Shaping a minibinder against the B5 domain of phenylalanine–tRNA ligase

The target is the B5 domain of the phenylalanine–tRNA ligase beta subunit from Leptospira interrogans serogroup Icterohaemorrhagiae serovar copenhageni: HKEVRIHTDIHFINAKLGVTLSQGDITDILERLHFIVSWKGEHLEVLVPKFRHNYDVTIPEDLVEEIGRTKGYDTIQV

We start from this helical minibinder of 74 residues: MSEEEIERIREAARRIAEEVFEENDADEMSEDLLVKAVIFYLKMEFPDPKYKAVRRRYAEENVRRLKKELAAAQ

On the target's strands, the site offers hydrophobic I36, V37 and L47 alongside polar R5, S38 and E45. Its loops add charged K2, E3 and K50 and the rings of H34, P49 and F51. All structures and binding outcomes here are computational estimates, and none has been measured. Each trial mutates the incumbent, the best binder so far, and is judged against it.

Should M44→Q + A53→E be considered a gain-of-binding variant? No, predicted binding is about the same, and the incumbent stays. The binder's M44, in helix 2, rests against target F51, whereas glutamine finds no lasting partner. Position 53, in helix 3, has none before or after. The methionine's contact therefore looks dispensable.

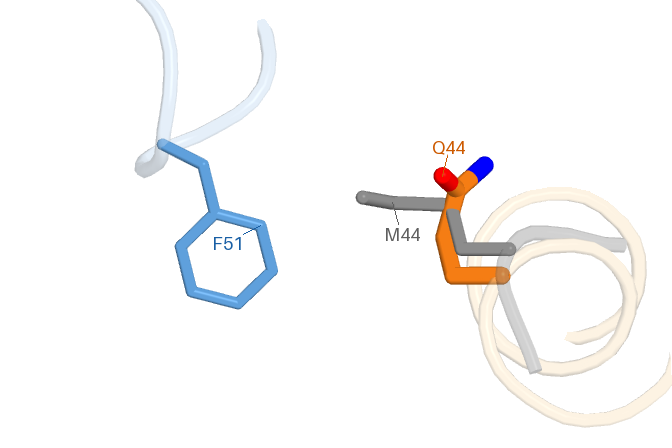
M44→Q beside target F51, with the old side chain gray, the new one orange and the target blue. In every panel, a dashed line is a polar contact in that particular model; the description keeps to bonds found in a majority of the models.

Could you tell me whether M29→F + K36→A is likely to hurt the interaction? Yes, it is predicted to hurt. The binder's loop residue M29 lies against target R5 and L47, while K36 in helix 2 hydrogen-bonds to the backbone of target V37. The variant cannot be placed reliably. Alanine's side chain cannot make that bond, but the rigid phenylalanine may also contribute.

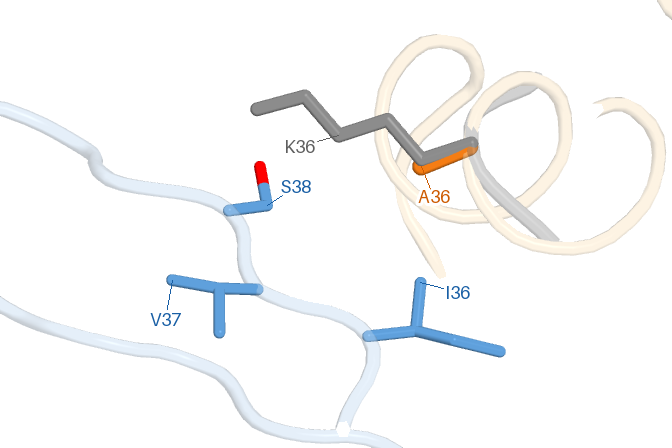
K36→A, overlaid on the earlier pose, with target I36, V37 and S38.

Might E23→M + D25→G + M29→A be expected to bind more poorly? No, better binding is predicted, and this becomes the incumbent. All three are loop positions. The binder's E23 has a salt bridge to target K50 and a backbone hydrogen bond to target E3, but also brings two negative charges together. Methionine instead nestles against target E3 and L47.

Glycine gives up the salt bridges from binder D25 to target K2 and R5, and A29 only grazes target R5 and E45. Meanwhile, binder S30 gains a backbone hydrogen bond to target E45, and binder L33 reaches target R5. Less repulsion and a less bulky loop may outweigh the lost bridges, though no single mutation can take the credit.

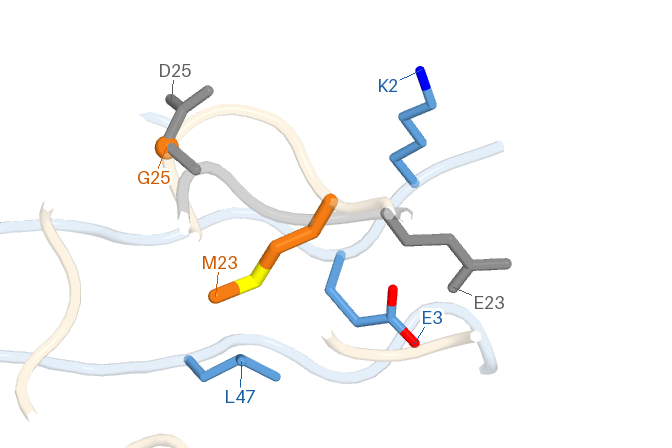
E23→M and D25→G near target K2, E3 and L47, with the old binder overlaid on the new pose.

Should we count I6→V + R55→I as a gain in binding? Yes, a gain is predicted, and both mutations pass into the new incumbent. Neither position, in helices 1 and 3 respectively, keeps contact with the target before or after. Elsewhere, binder E22 gains a backbone hydrogen bond to target K2, and binder A37 settles against target L47. The effect seems indirect, and the contacts do not reveal how it arises.

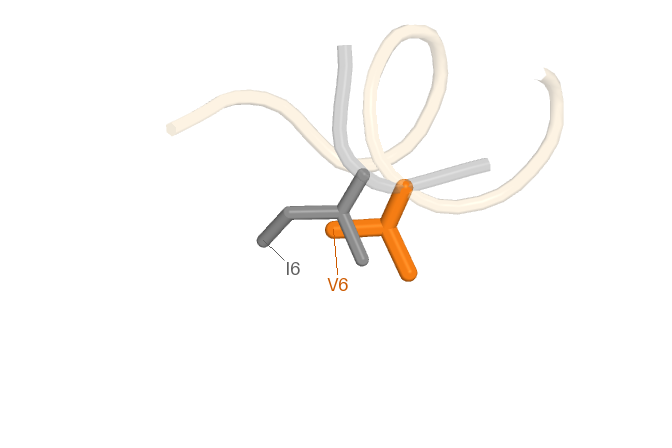
I6→V, with no target residue near enough to draw.

Would you say D32→T + M44→I is likely to harm the interaction? Yes, the predicted harm is large, and the binding arrangement becomes uncertain. In the binder's helix 2, D32 hydrogen-bonds to target S38, while M44 now only brushes target F51. Since position 44 tolerates glutamine in the first trial, suspicion leans toward losing the aspartate, although both new residues branch close to the backbone and could strain the helix.

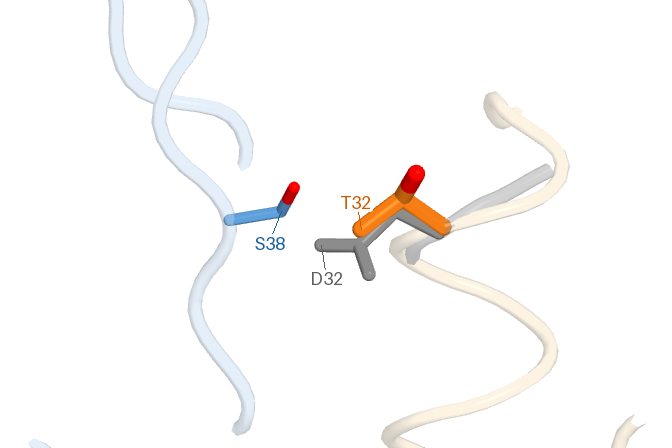
D32→T beside target S38.

Might V20→K + E28→R bind the target less well? Yes, far poorer binding is expected, with no dependable placement. The binder's V20, in helix 1, scarcely meets target E3, but its loop residue E28 forms a salt bridge with target R5. Reversing that charge plausibly turns attraction into repulsion, and lysine might also disturb the binder's own packing.

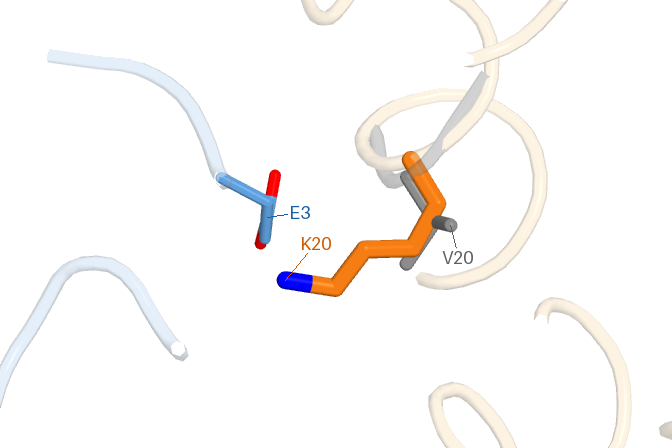
V20→K, overlaid on the earlier pose, with target E3.

Is E22→Y + A29→E + A37→I a gain-of-binding variant? No, it loses heavily in the prediction, and its contacts cannot be trusted. In the incumbent, E22 of helix 1 has its backbone bond to target K2, A29 skims target R5 and E45, and A37 of helix 2 meets target L47. Isoleucine may be too large for that spot, or the new glutamate may repel target E45. The tyrosine's part is unclear.

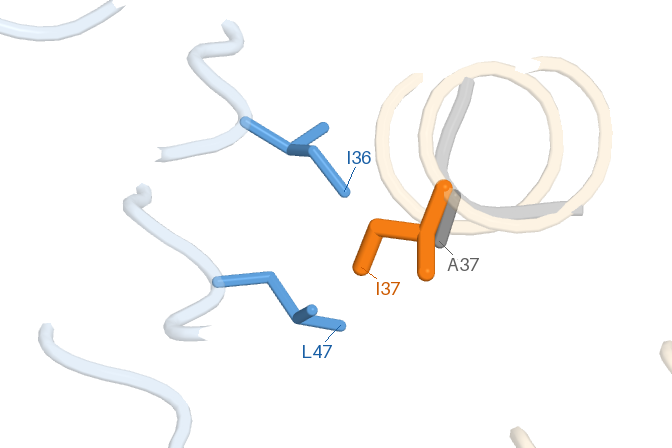
A37→I, overlaid on the earlier pose, with target I36 and L47.

Can you tell whether S30→R + Y41→R would hurt the interaction? Yes, it is predicted to hurt badly, leaving no convincing fit. The binder's loop residue S30 bonds to target E45. Its Y41, in helix 2, lies against target E3 and P49 and hydrogen-bonds to E3 and the K50 backbone. Arginine complements those glutamates in charge, but probably cannot reproduce the geometry of a short serine or a flat tyrosine.

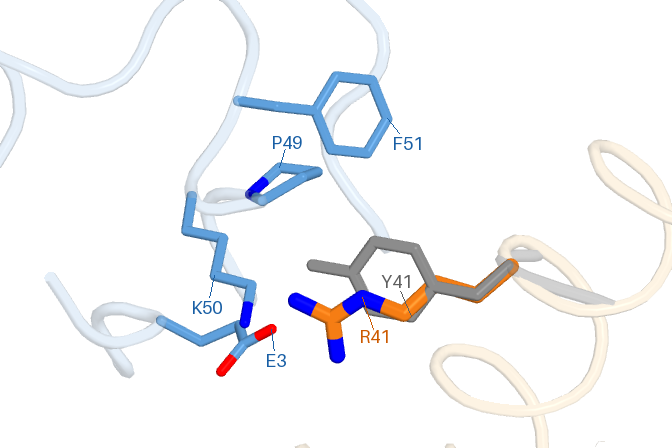
Y41→R, overlaid on the earlier pose, with target E3, P49, K50 and F51.

Might we expect poorer binding from V20→T + A29→W + L33→F? Yes, much poorer binding is predicted, with no settled orientation. The binder's V20 and A29 make only glancing contacts, but its L33, in helix 2, sits among target R5, I36, S38, E45 and L47. Phenylalanine may overfill that space, tryptophan may crowd the loop, and threonine adds polarity to helix 1. We cannot separate these effects.

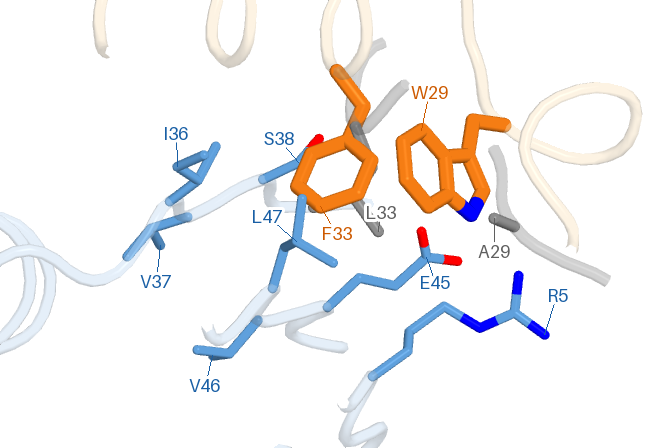
L33→F and A29→W with target residues including R5, I36, E45 and L47.

Should E19→N + L33→Q be regarded as gaining binding? No, the computed loss is large, and the placement is doubtful. The binder's E19, in helix 1, only brushes target E3 and K50, so L33 is the likelier cause. Glutamine is near leucine in size, but its polar amide would be a poor partner for target I36 and L47.

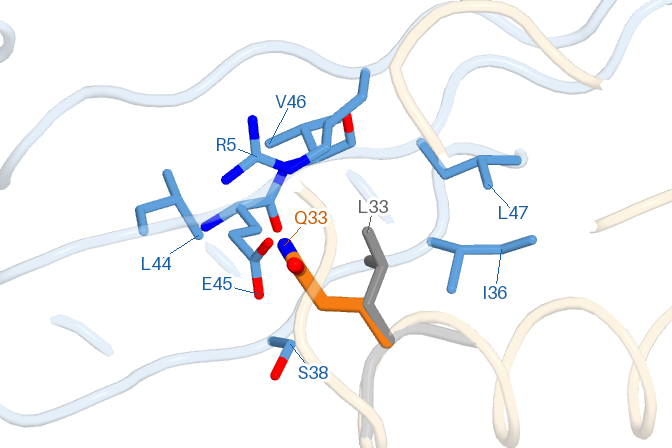
L33→Q, overlaid on the earlier pose, with target residues including I36, S38 and L47.

Do you think E22→K + Y41→M is likely to damage the interaction? Yes, severe damage is predicted, and no reliable complex emerges. The binder's E22 makes a backbone bond to target K2, and lysine would bring a like charge near that residue. Methionine keeps some of Y41's hydrophobic character but lacks its ring and hydroxyl, so the bonds to target E3 and K50 are presumably lost.

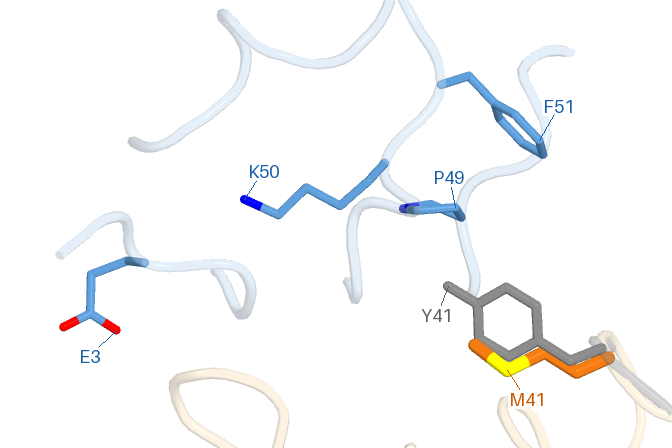
Y41→M with target E3, P49, K50 and F51.

Might A29→G + L33→M bind more weakly? Yes, far weaker binding is expected, without a clear docking position. Glycine removes the binder's methyl group near target R5 and E45 and may loosen the loop. Methionine is hydrophobic like leucine, yet unbranched and more flexible, which suggests that shape may matter against target I36 and L47.

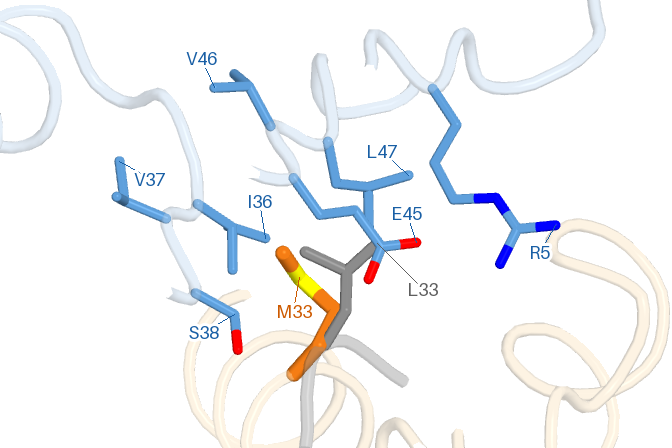
L33→M with target residues including R5, I36, E45 and L47.

Does E28→L + L33→A + F40→M qualify as a gain-of-binding variant? No, predicted binding falls steeply, and the new interface is unresolved. Leucine cannot keep the salt bridge to target R5, and alanine would fill little of the space binder L33 occupies. The binder's F40, in helix 2, lays its ring against target I36, P49 and F51, a surface methionine may cover less well. Any of these losses could matter.

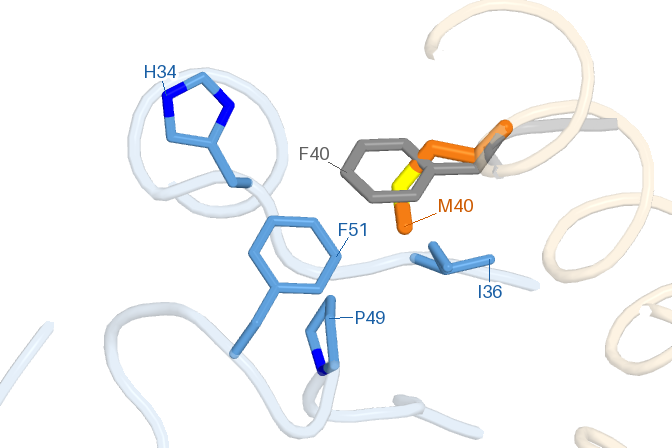
F40→M, overlaid on the earlier pose, with target H34, I36, P49 and F51.

Could you say whether D32→S + L33→V + K36→T is likely to hurt? Yes, the modelled interaction suffers greatly, with no trustworthy arrangement. All three mutations shorten side chains on helix 2. Serine and threonine may fall short of the hydrogen bonds to target S38 and V37, while valine may not span target I36 and L47 as leucine does.

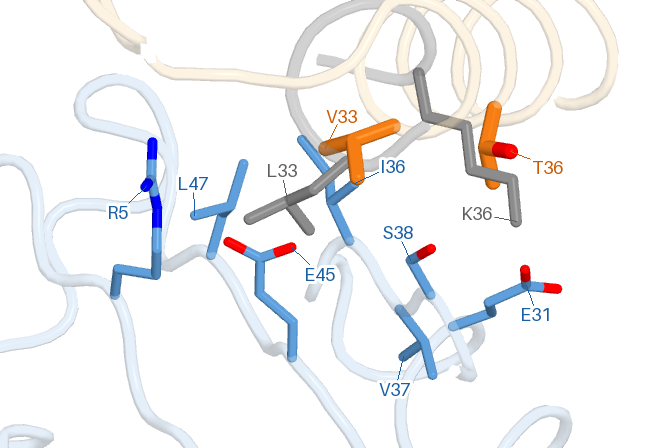
L33→V and K36→T with target residues including I36, V37, S38 and L47.

Would you expect A29→M + K36→N to bind more poorly? Yes, the prediction is much poorer, and the binder's position is uncertain. Asparagine can donate a hydrogen bond, but may lack lysine's reach to the backbone of target V37, consistent with the alanine and threonine trials. Methionine also restores bulk near target R5, so the blame may be shared.

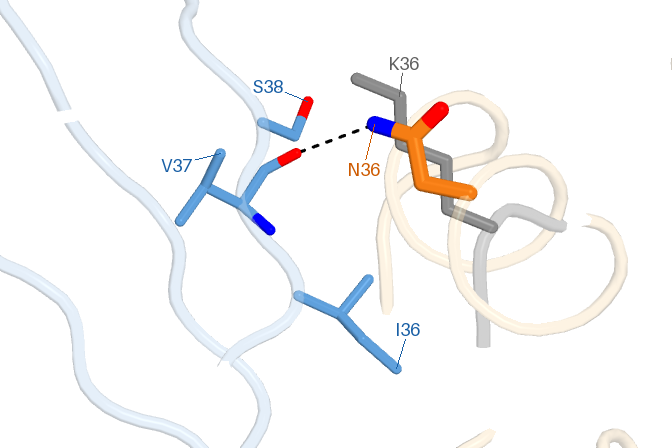
K36→N with target I36, V37 and S38.

Should M23→E + A29→M + K68→A be considered a gain in binding? No, a large loss is predicted, with no credible placement. The binder's M23 lies against target E3, R5 and L47, and glutamate would put a negative charge back beside E3. Position 29 regains bulk, while binder K68, in helix 3, has no lasting target contact. The starting design accommodates both E23 and M29, so their cost may depend on context, perhaps the absence of its D25 salt bridges.

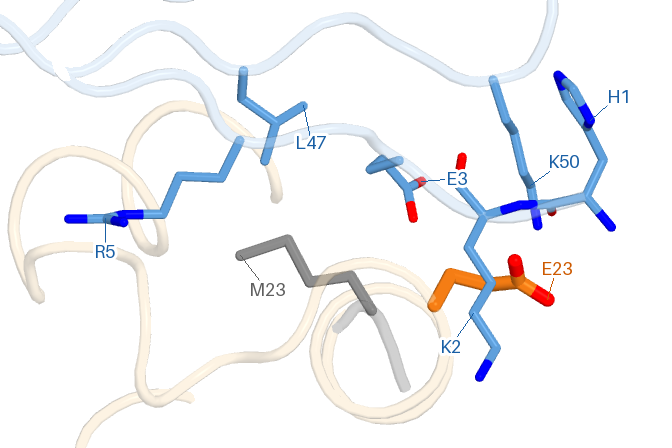
M23→E, overlaid on the earlier pose, with target residues including E3, R5 and L47.

The best design is thus the one from the fourth trial, carrying I6→V + E23→M + D25→G + M29→A + R55→I. It is predicted to bind far better than the start, with moderate confidence in the modelled interface.

Its sequence is: MSEEEVERIREAARRIAEEVFEMNGADEASEDLLVKAVIFYLKMEFPDPKYKAVIRRYAEENVRRLKKELAAAQ

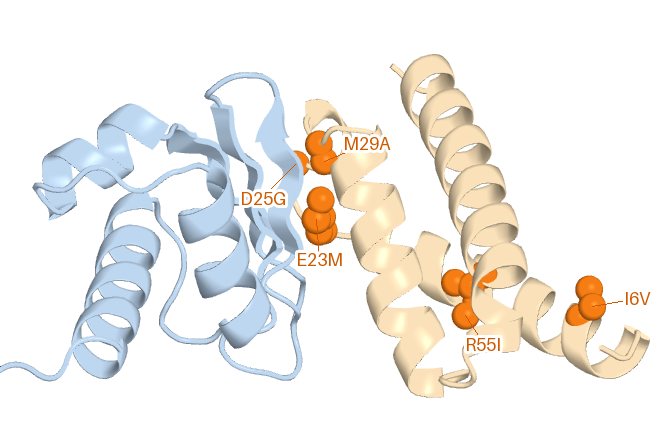
The final complex, with the target pale blue, the binder pale orange and side chains that differ from the start as orange spheres.

What, then, does this target want? The predictions favor an interface built on the binder's helix 2. Leucine at 33 fits among target R5, I36 and L47, small alanine at 37 meets target L47, and phenylalanine at 40 covers target I36, P49 and F51. Around these, binder D32, K36 and Y41 supply hydrogen bonds to target S38, the V37 backbone, and E3 and the K50 backbone, respectively. In the binder's preceding loop, the predictions favor uncharged methionine at 23, small residues at 25 and 29, glutamate at 28 for target R5, and serine at 30 for target E45.

They argue against placing like charges beside target E3 or R5, changing the size, shape or polarity of binder L33, shortening its hydrogen-bonding neighbours, and removing the rings at 40 and 41. Because every trial combines mutations, each preference for a single position remains an inference.